Researcher: The target is ribonuclease E inhibitor RraB from Nocardioides: MKLLRRRRHVRTGNPVDDDLLARIQAKADLHQPRHWTHYLYVADESTARAAADEVLSDGWDLDRVEPVQGSRGWVVVAEQHDAVLSPDRVAAARRFFESLADRCRGGDYGGWQTEV

The starting minibinder is: QEEEVSFEVANGNRPFVFSLSEEELRELLKELEEYARSSSSSSSPSSSEREFEFLRDVFKKILERLERRQ

Backbone model:
Amino acid sequence: MKLLRRRRHVRTGNPVDDDLLARIQAKADLHQPRHWTHYLYVADESTARAAADEVLSDGWDLDRVEPVQGSRGWVVVAEQHDAVLSPDRVAAARRFFESLADRCRGGDYGGWQTEV
Amino acid sequence: QEEEVSFEVANGNRPFVFSLSEEELRELLKELEEYARSSSSSSSPSSSEREFEFLRDVFKKILERLERRQ
């Protein structure tokens, strides 16, 4: 039995992202621009502000940089208002945010969200 | 006529798809915020704690966007 029986798969190389993109594609046209948000968690304020500078440099807008309620960590929320969520862009974004998280004290890429 | 909001979420465990009214979003956000207040961490949170923090932050963002549209 073939592991990949579908002819038209959305492929990023990440199974969570692939599954989410497939669910979105079942309901919407992935070629349409949409709002796209990413969540990066880090240990403290100075780390968050440095990470935010890198986020801006990579071409994201910053929604917020703020403390996480109920913990001592911080969240950096990055967004694009009219993004086309192609597999290449989703993979590139994940690589960027995971790499940034790995370089940040307490860094953890929480994930992404879009609206359908 | 109230419109439901559909949004898609990715994290390290599984995708989430939600179709919720603004009122339902507010109610769920309150529950997530109460959970966060009863929890604290002096270091890295567990993976399930991070998941709740992420969902809370997602719901906050979406509710903010819905409120701006009104």

Modeller: The structures and binding effects here may be plausible, but all are computed rather than measured.

Researcher: The first trial mutates the binder from S to D at position 6 and R to Y at position 56. What happens?

Modeller: The predicted effect is positive, so this becomes the working design. Strand residue 6 keeps its backbone hydrogen bond to target V116. On the second helix, Y56 rests against target Q69, whose backbone the arginine hydrogen-bonded. Either mutation could be responsible.

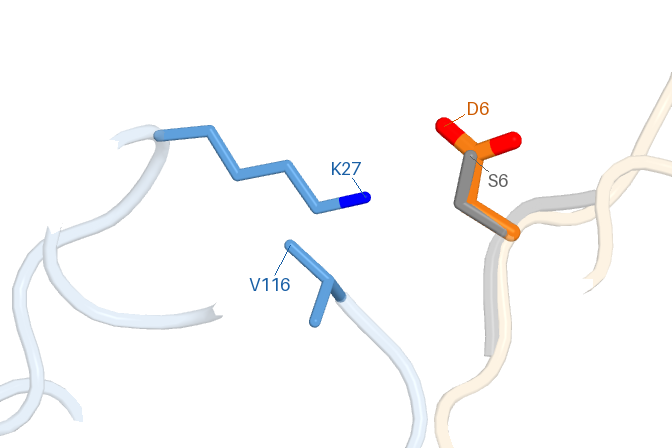
S to D at position 6 near target K27 and V116, with the old side chain gray, the new orange and target residues blue. Only one of the repeated predictions is pictured each time, with dashes for its possible hydrogen bonds; the text follows the consensus of the predictions, so the two can differ.

Researcher: What about F to L at position 54 with R to Y at position 65?

Modeller: The predicted effect is strongly negative, with no reliable placement of the binder. F54 lay against target Y39, Y41, G110 and G111, while R65 hydrogen-bonded to target H35 and paired with E115. Either loss might unseat the helix.

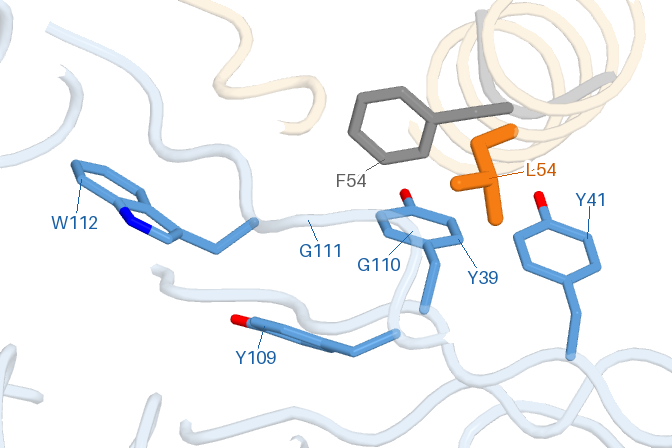
F to L at position 54, overlaid on the earlier pose, near target Y39, Y41, G110 and G111.

Researcher: And R to K at position 50 with D to A at position 57?

Modeller: That has a large negative predicted effect. K50 only grazes target D108, losing arginine's salt bridge. A57 still touches target Y39, but the hydrogen bonds to target Y41 and R64 disappear.

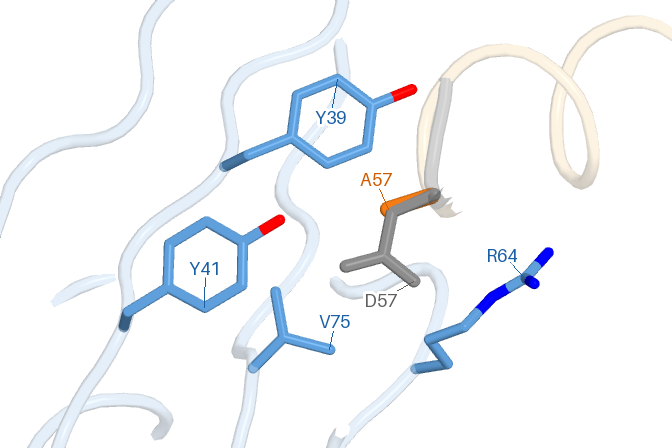
D to A at position 57, with target Y39, Y41 and R64.

Researcher: How does F to Y at position 7 fare?

Modeller: Negatively, in the prediction. Both rings lie against target E115. Binder I62 loses touch with that glutamate, but other contacts form, so the cause is unclear.

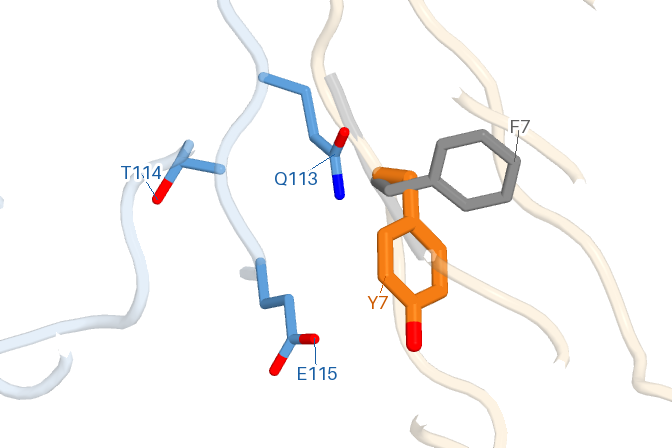
F to Y at position 7, beside target Q113, T114 and E115.

Researcher: Suppose we combine D to P at position 6 with R to Y at position 65?

Modeller: The predicted effect is sharply negative, and the binder's placement is uncertain. Proline lacks a backbone NH, which could disrupt strand pairing with target V116. Both trials with Y65 lose a dependable pose, making it a suspect, though neither isolates it.

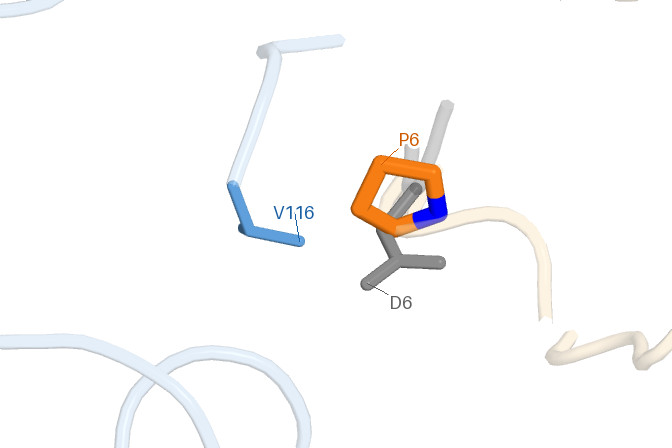
D to P at position 6, with target V116.

Researcher: What does P to A at position 15 do?

Modeller: Its predicted effect is positive, and A15 joins the working design. Both residues touch target L20, so contacts don't explain the gain. Alanine may suit the binder's second strand better.

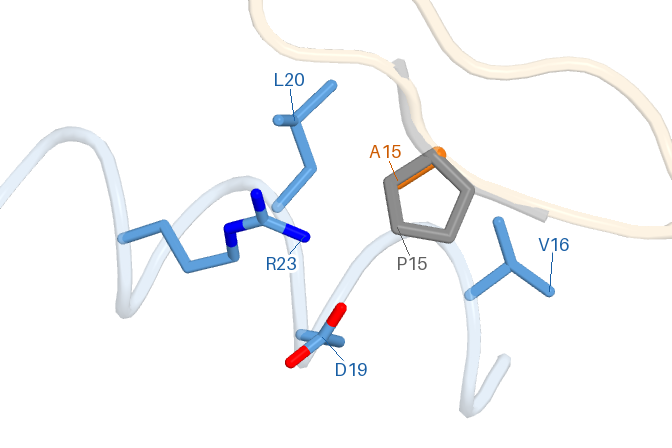
P to A at position 15, near target D19, L20 and R23.

Researcher: Next, R to V at position 14 and F to R at position 54?

Modeller: Here the prediction is heavily negative. Position 14 only brushes target V16 either way. R54 abandons target Y39, G110 and G111 and takes over binder R50's salt bridge to target D108. That flat patch probably prefers an aromatic ring.

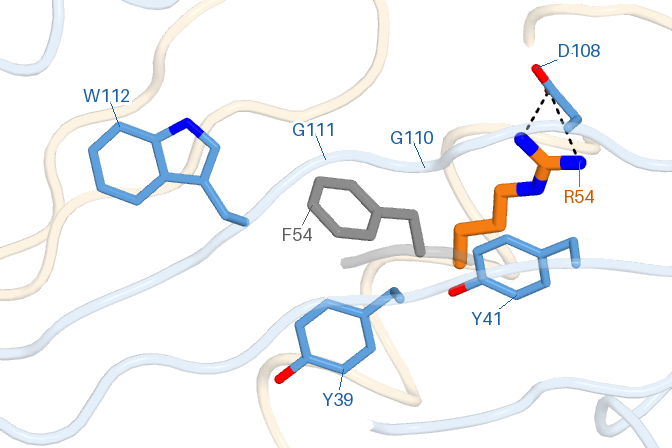
F to R at position 54, with target Y39, Y41, D108, G110 and G111.

Researcher: And R to Y at position 14 with E to L at position 64?

Modeller: The predicted effect is negative. Y14 stays peripheral, while L64 makes no lasting target contact. Losing the salt bridge from binder E64 to target R64 is a plausible cause.

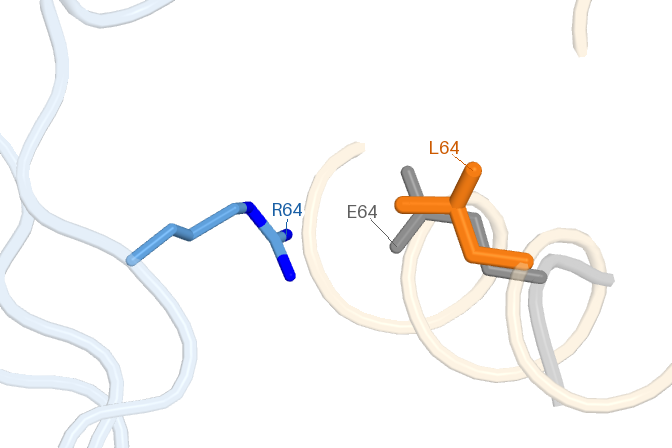
E to L at position 64, opposite target R64.

Researcher: How about D to N at position 57 with E to D at position 64?

Modeller: This pair also comes out negative in the prediction. N57 keeps aspartate's hydrogen bonds and removes a like charge near target E66. D64 loses the bridge to target R64, suggesting that side-chain reach matters alongside charge.

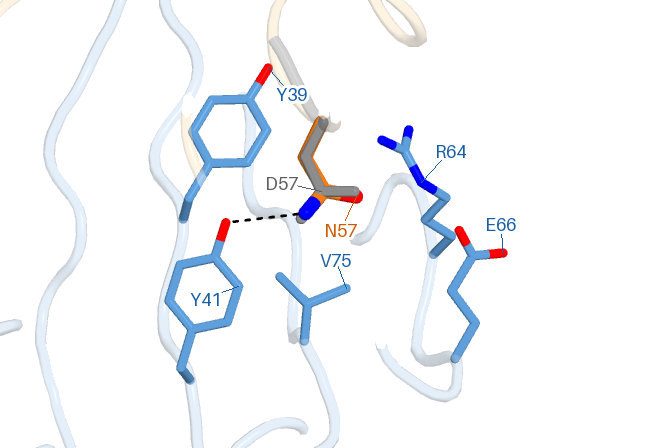
D to N at position 57, among target Y39, Y41, R64 and E66.

Researcher: What comes of A to V at position 10 and D to F at position 57?

Modeller: A negative predicted effect. V10 keeps its backbone pairing with target W112 and adds contact with V16 and L20. F57 spreads across target Y39, Y41, E66, V68 and V75 but forfeits its hydrogen bonds. Binder Y56 also leaves target Q69, so the added bulk may disturb the fit.

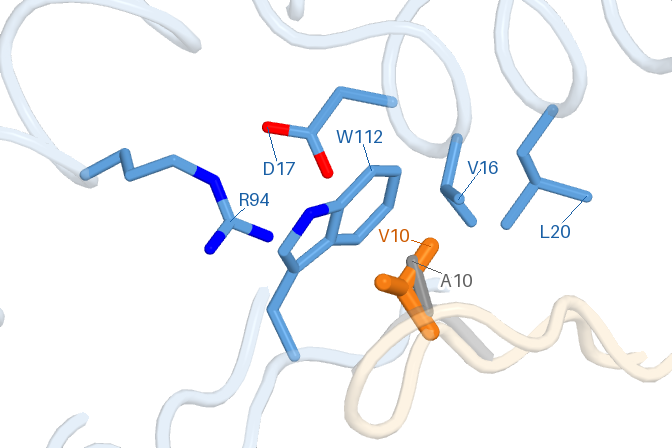
A to V at position 10, near target V16, L20 and W112.

Researcher: And E to S at position 8 with I to K at position 62?

Modeller: The predicted effect is markedly negative. S8 retains target L20 but loses I24, V116, the K27 salt bridge and backbone pairing with T114, suggesting a displaced strand. K62 trades packing on target Q113 and E115 for a salt bridge to E115. Their separate effects are unknown.

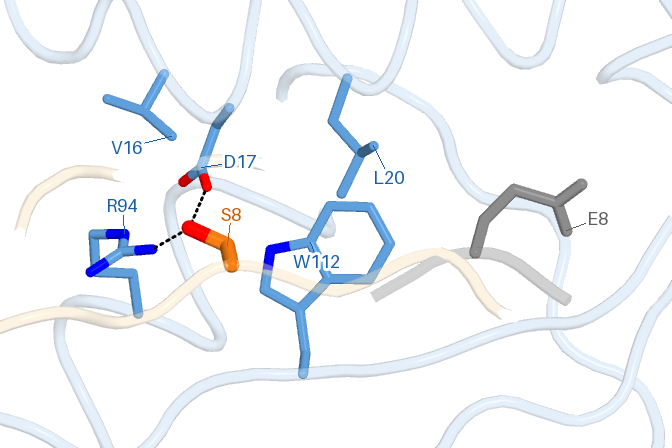
E to S at position 8, with the old binder overlaid on the new pose, near target V16, L20 and W112.

Researcher: What about E to D at position 8?

Modeller: The predicted effect is neutral, leaving the working design as it is. Although shorter, aspartate preserves the packing, the salt bridge to target K27 and the backbone bond to T114.

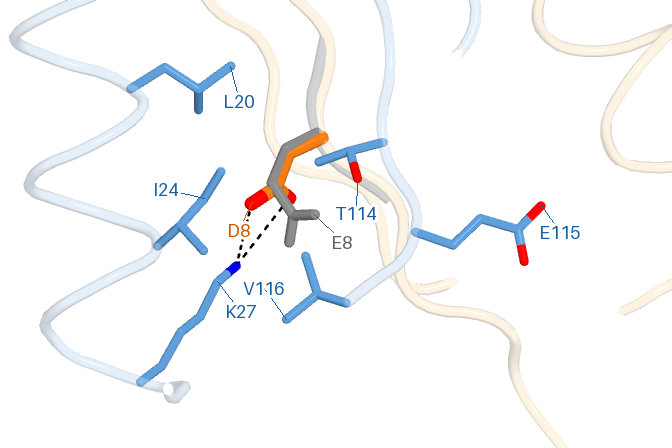
E to D at position 8, with target L20, I24, K27 and T114.

Researcher: Then N to H at position 11 with N to D at position 13?

Modeller: The predicted effect is positive, and the working design takes both. N11 only skimmed the target, whereas H11 hydrogen-bonds to target G110's backbone, possibly securing the strand's end. Loop residue 13 hardly touches target V16 before or after. Neither mutation is tested alone.

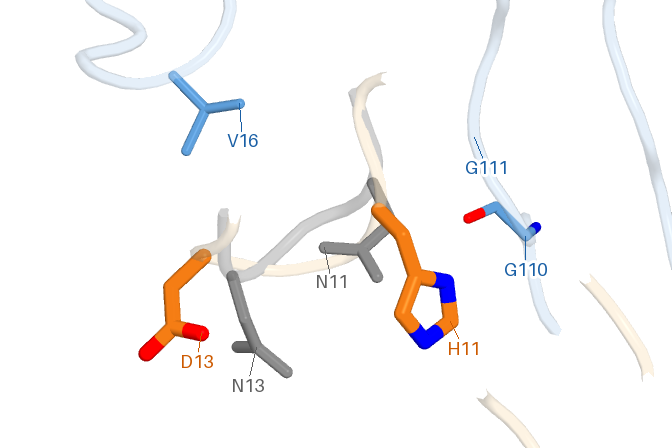
N to H at position 11 and N to D at position 13, near target V16, G110 and G111.

Researcher: How do E to L at position 8 and R to K at position 50 fare?

Modeller: They are neutral in the prediction and are not kept. L8 preserves the packing and backbone pairing. The salt bridges to target K27 and D108 both vanish, so they seem dispensable. That points toward A57 as the problem in the earlier K50 trial.

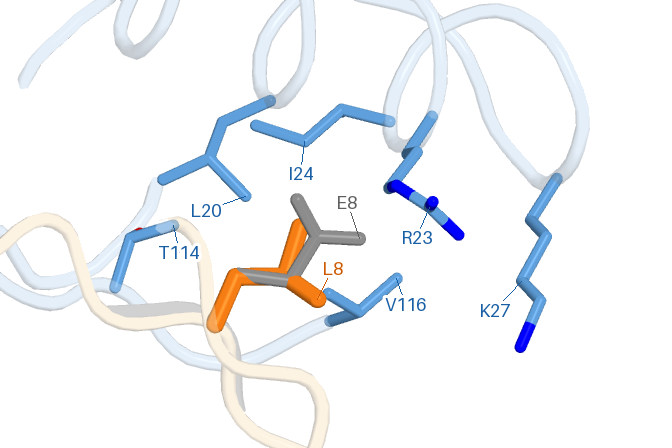
E to L at position 8, among target L20, I24, K27 and V116.

Researcher: And D to T at position 13 with S to L at position 41?

Modeller: The predicted effect is negligible, so neither carries forward. T13 stays marginal. In the loop, L41 exchanges serine's hydrogen bond to target G70's backbone for packing on G70 and S71, perhaps an even trade.

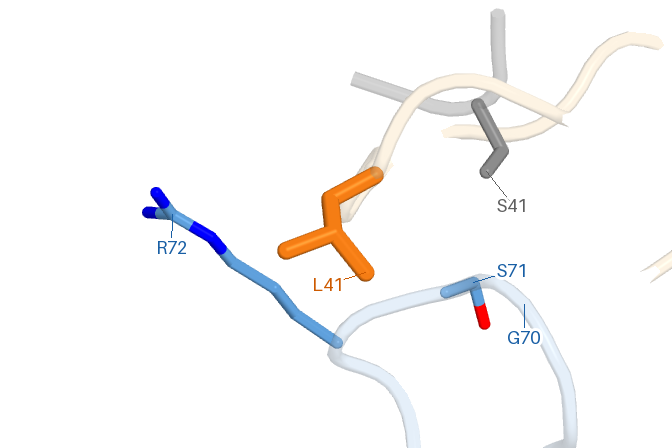
S to L at position 41, beside target G70, S71 and R72.

Researcher: What about E to Q at position 53?

Modeller: Neutral again in the prediction, so E53 stays. Both side chains lean on target V68, a contact that seems to need no charge.

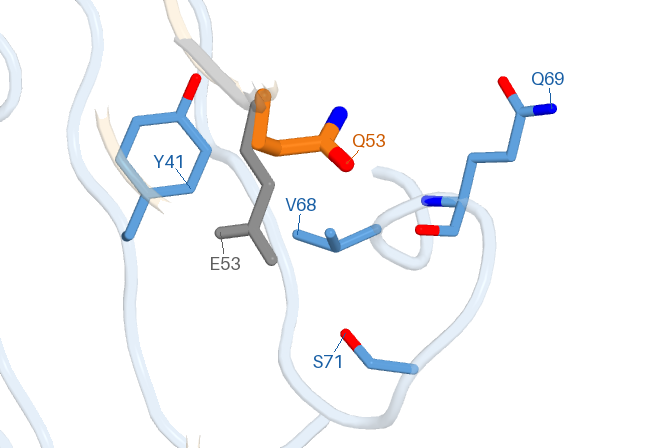
E to Q at position 53, near target Y41, V68 and Q69.

Researcher: Which design is best overall?

Modeller: The one carrying D6, H11, D13, A15 and Y56, with a large positive predicted effect over the start and a confidently modelled interface: QEEEVDFEVAHGDRAFVFSLSEEELRELLKELEEYARSSSSSSSPSSSEREFEFLYDVFKKILERLERRQ

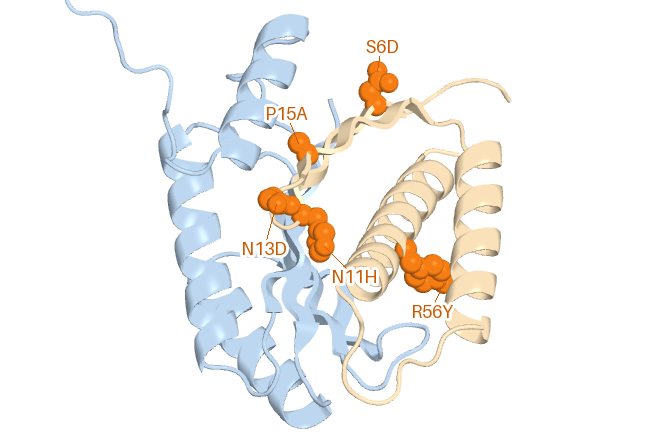
The final complex, target pale blue and binder pale orange, with side chains that differ from the start as orange spheres.

Researcher: So what does this target want from a binder?

Modeller: The predictions favor a strand whose positions 6, 8 and 10 pair with the backbone of target V116, T114 and W112. Position 8 needs enough side chain to cover target L20 and I24, but apparently no charge. They also favor F over Y at 7, A over P at 15 and, tentatively, H at 11.

On the helix, they favor aromatic F54 over the target's tyrosines and glycines, a hydrogen-bonding residue at 57 for target Y41, and nonpolar I62. E64 should reach target R64, and R65 should meet target H35 and E115. Positions 13, 41, 50 and 53 look more tolerant.

The predictions argue against proline in the strands, replacing the ring at 54, nonpolar residues at 57, shortening E64 and tyrosine at 65, though most of that evidence comes from paired mutations.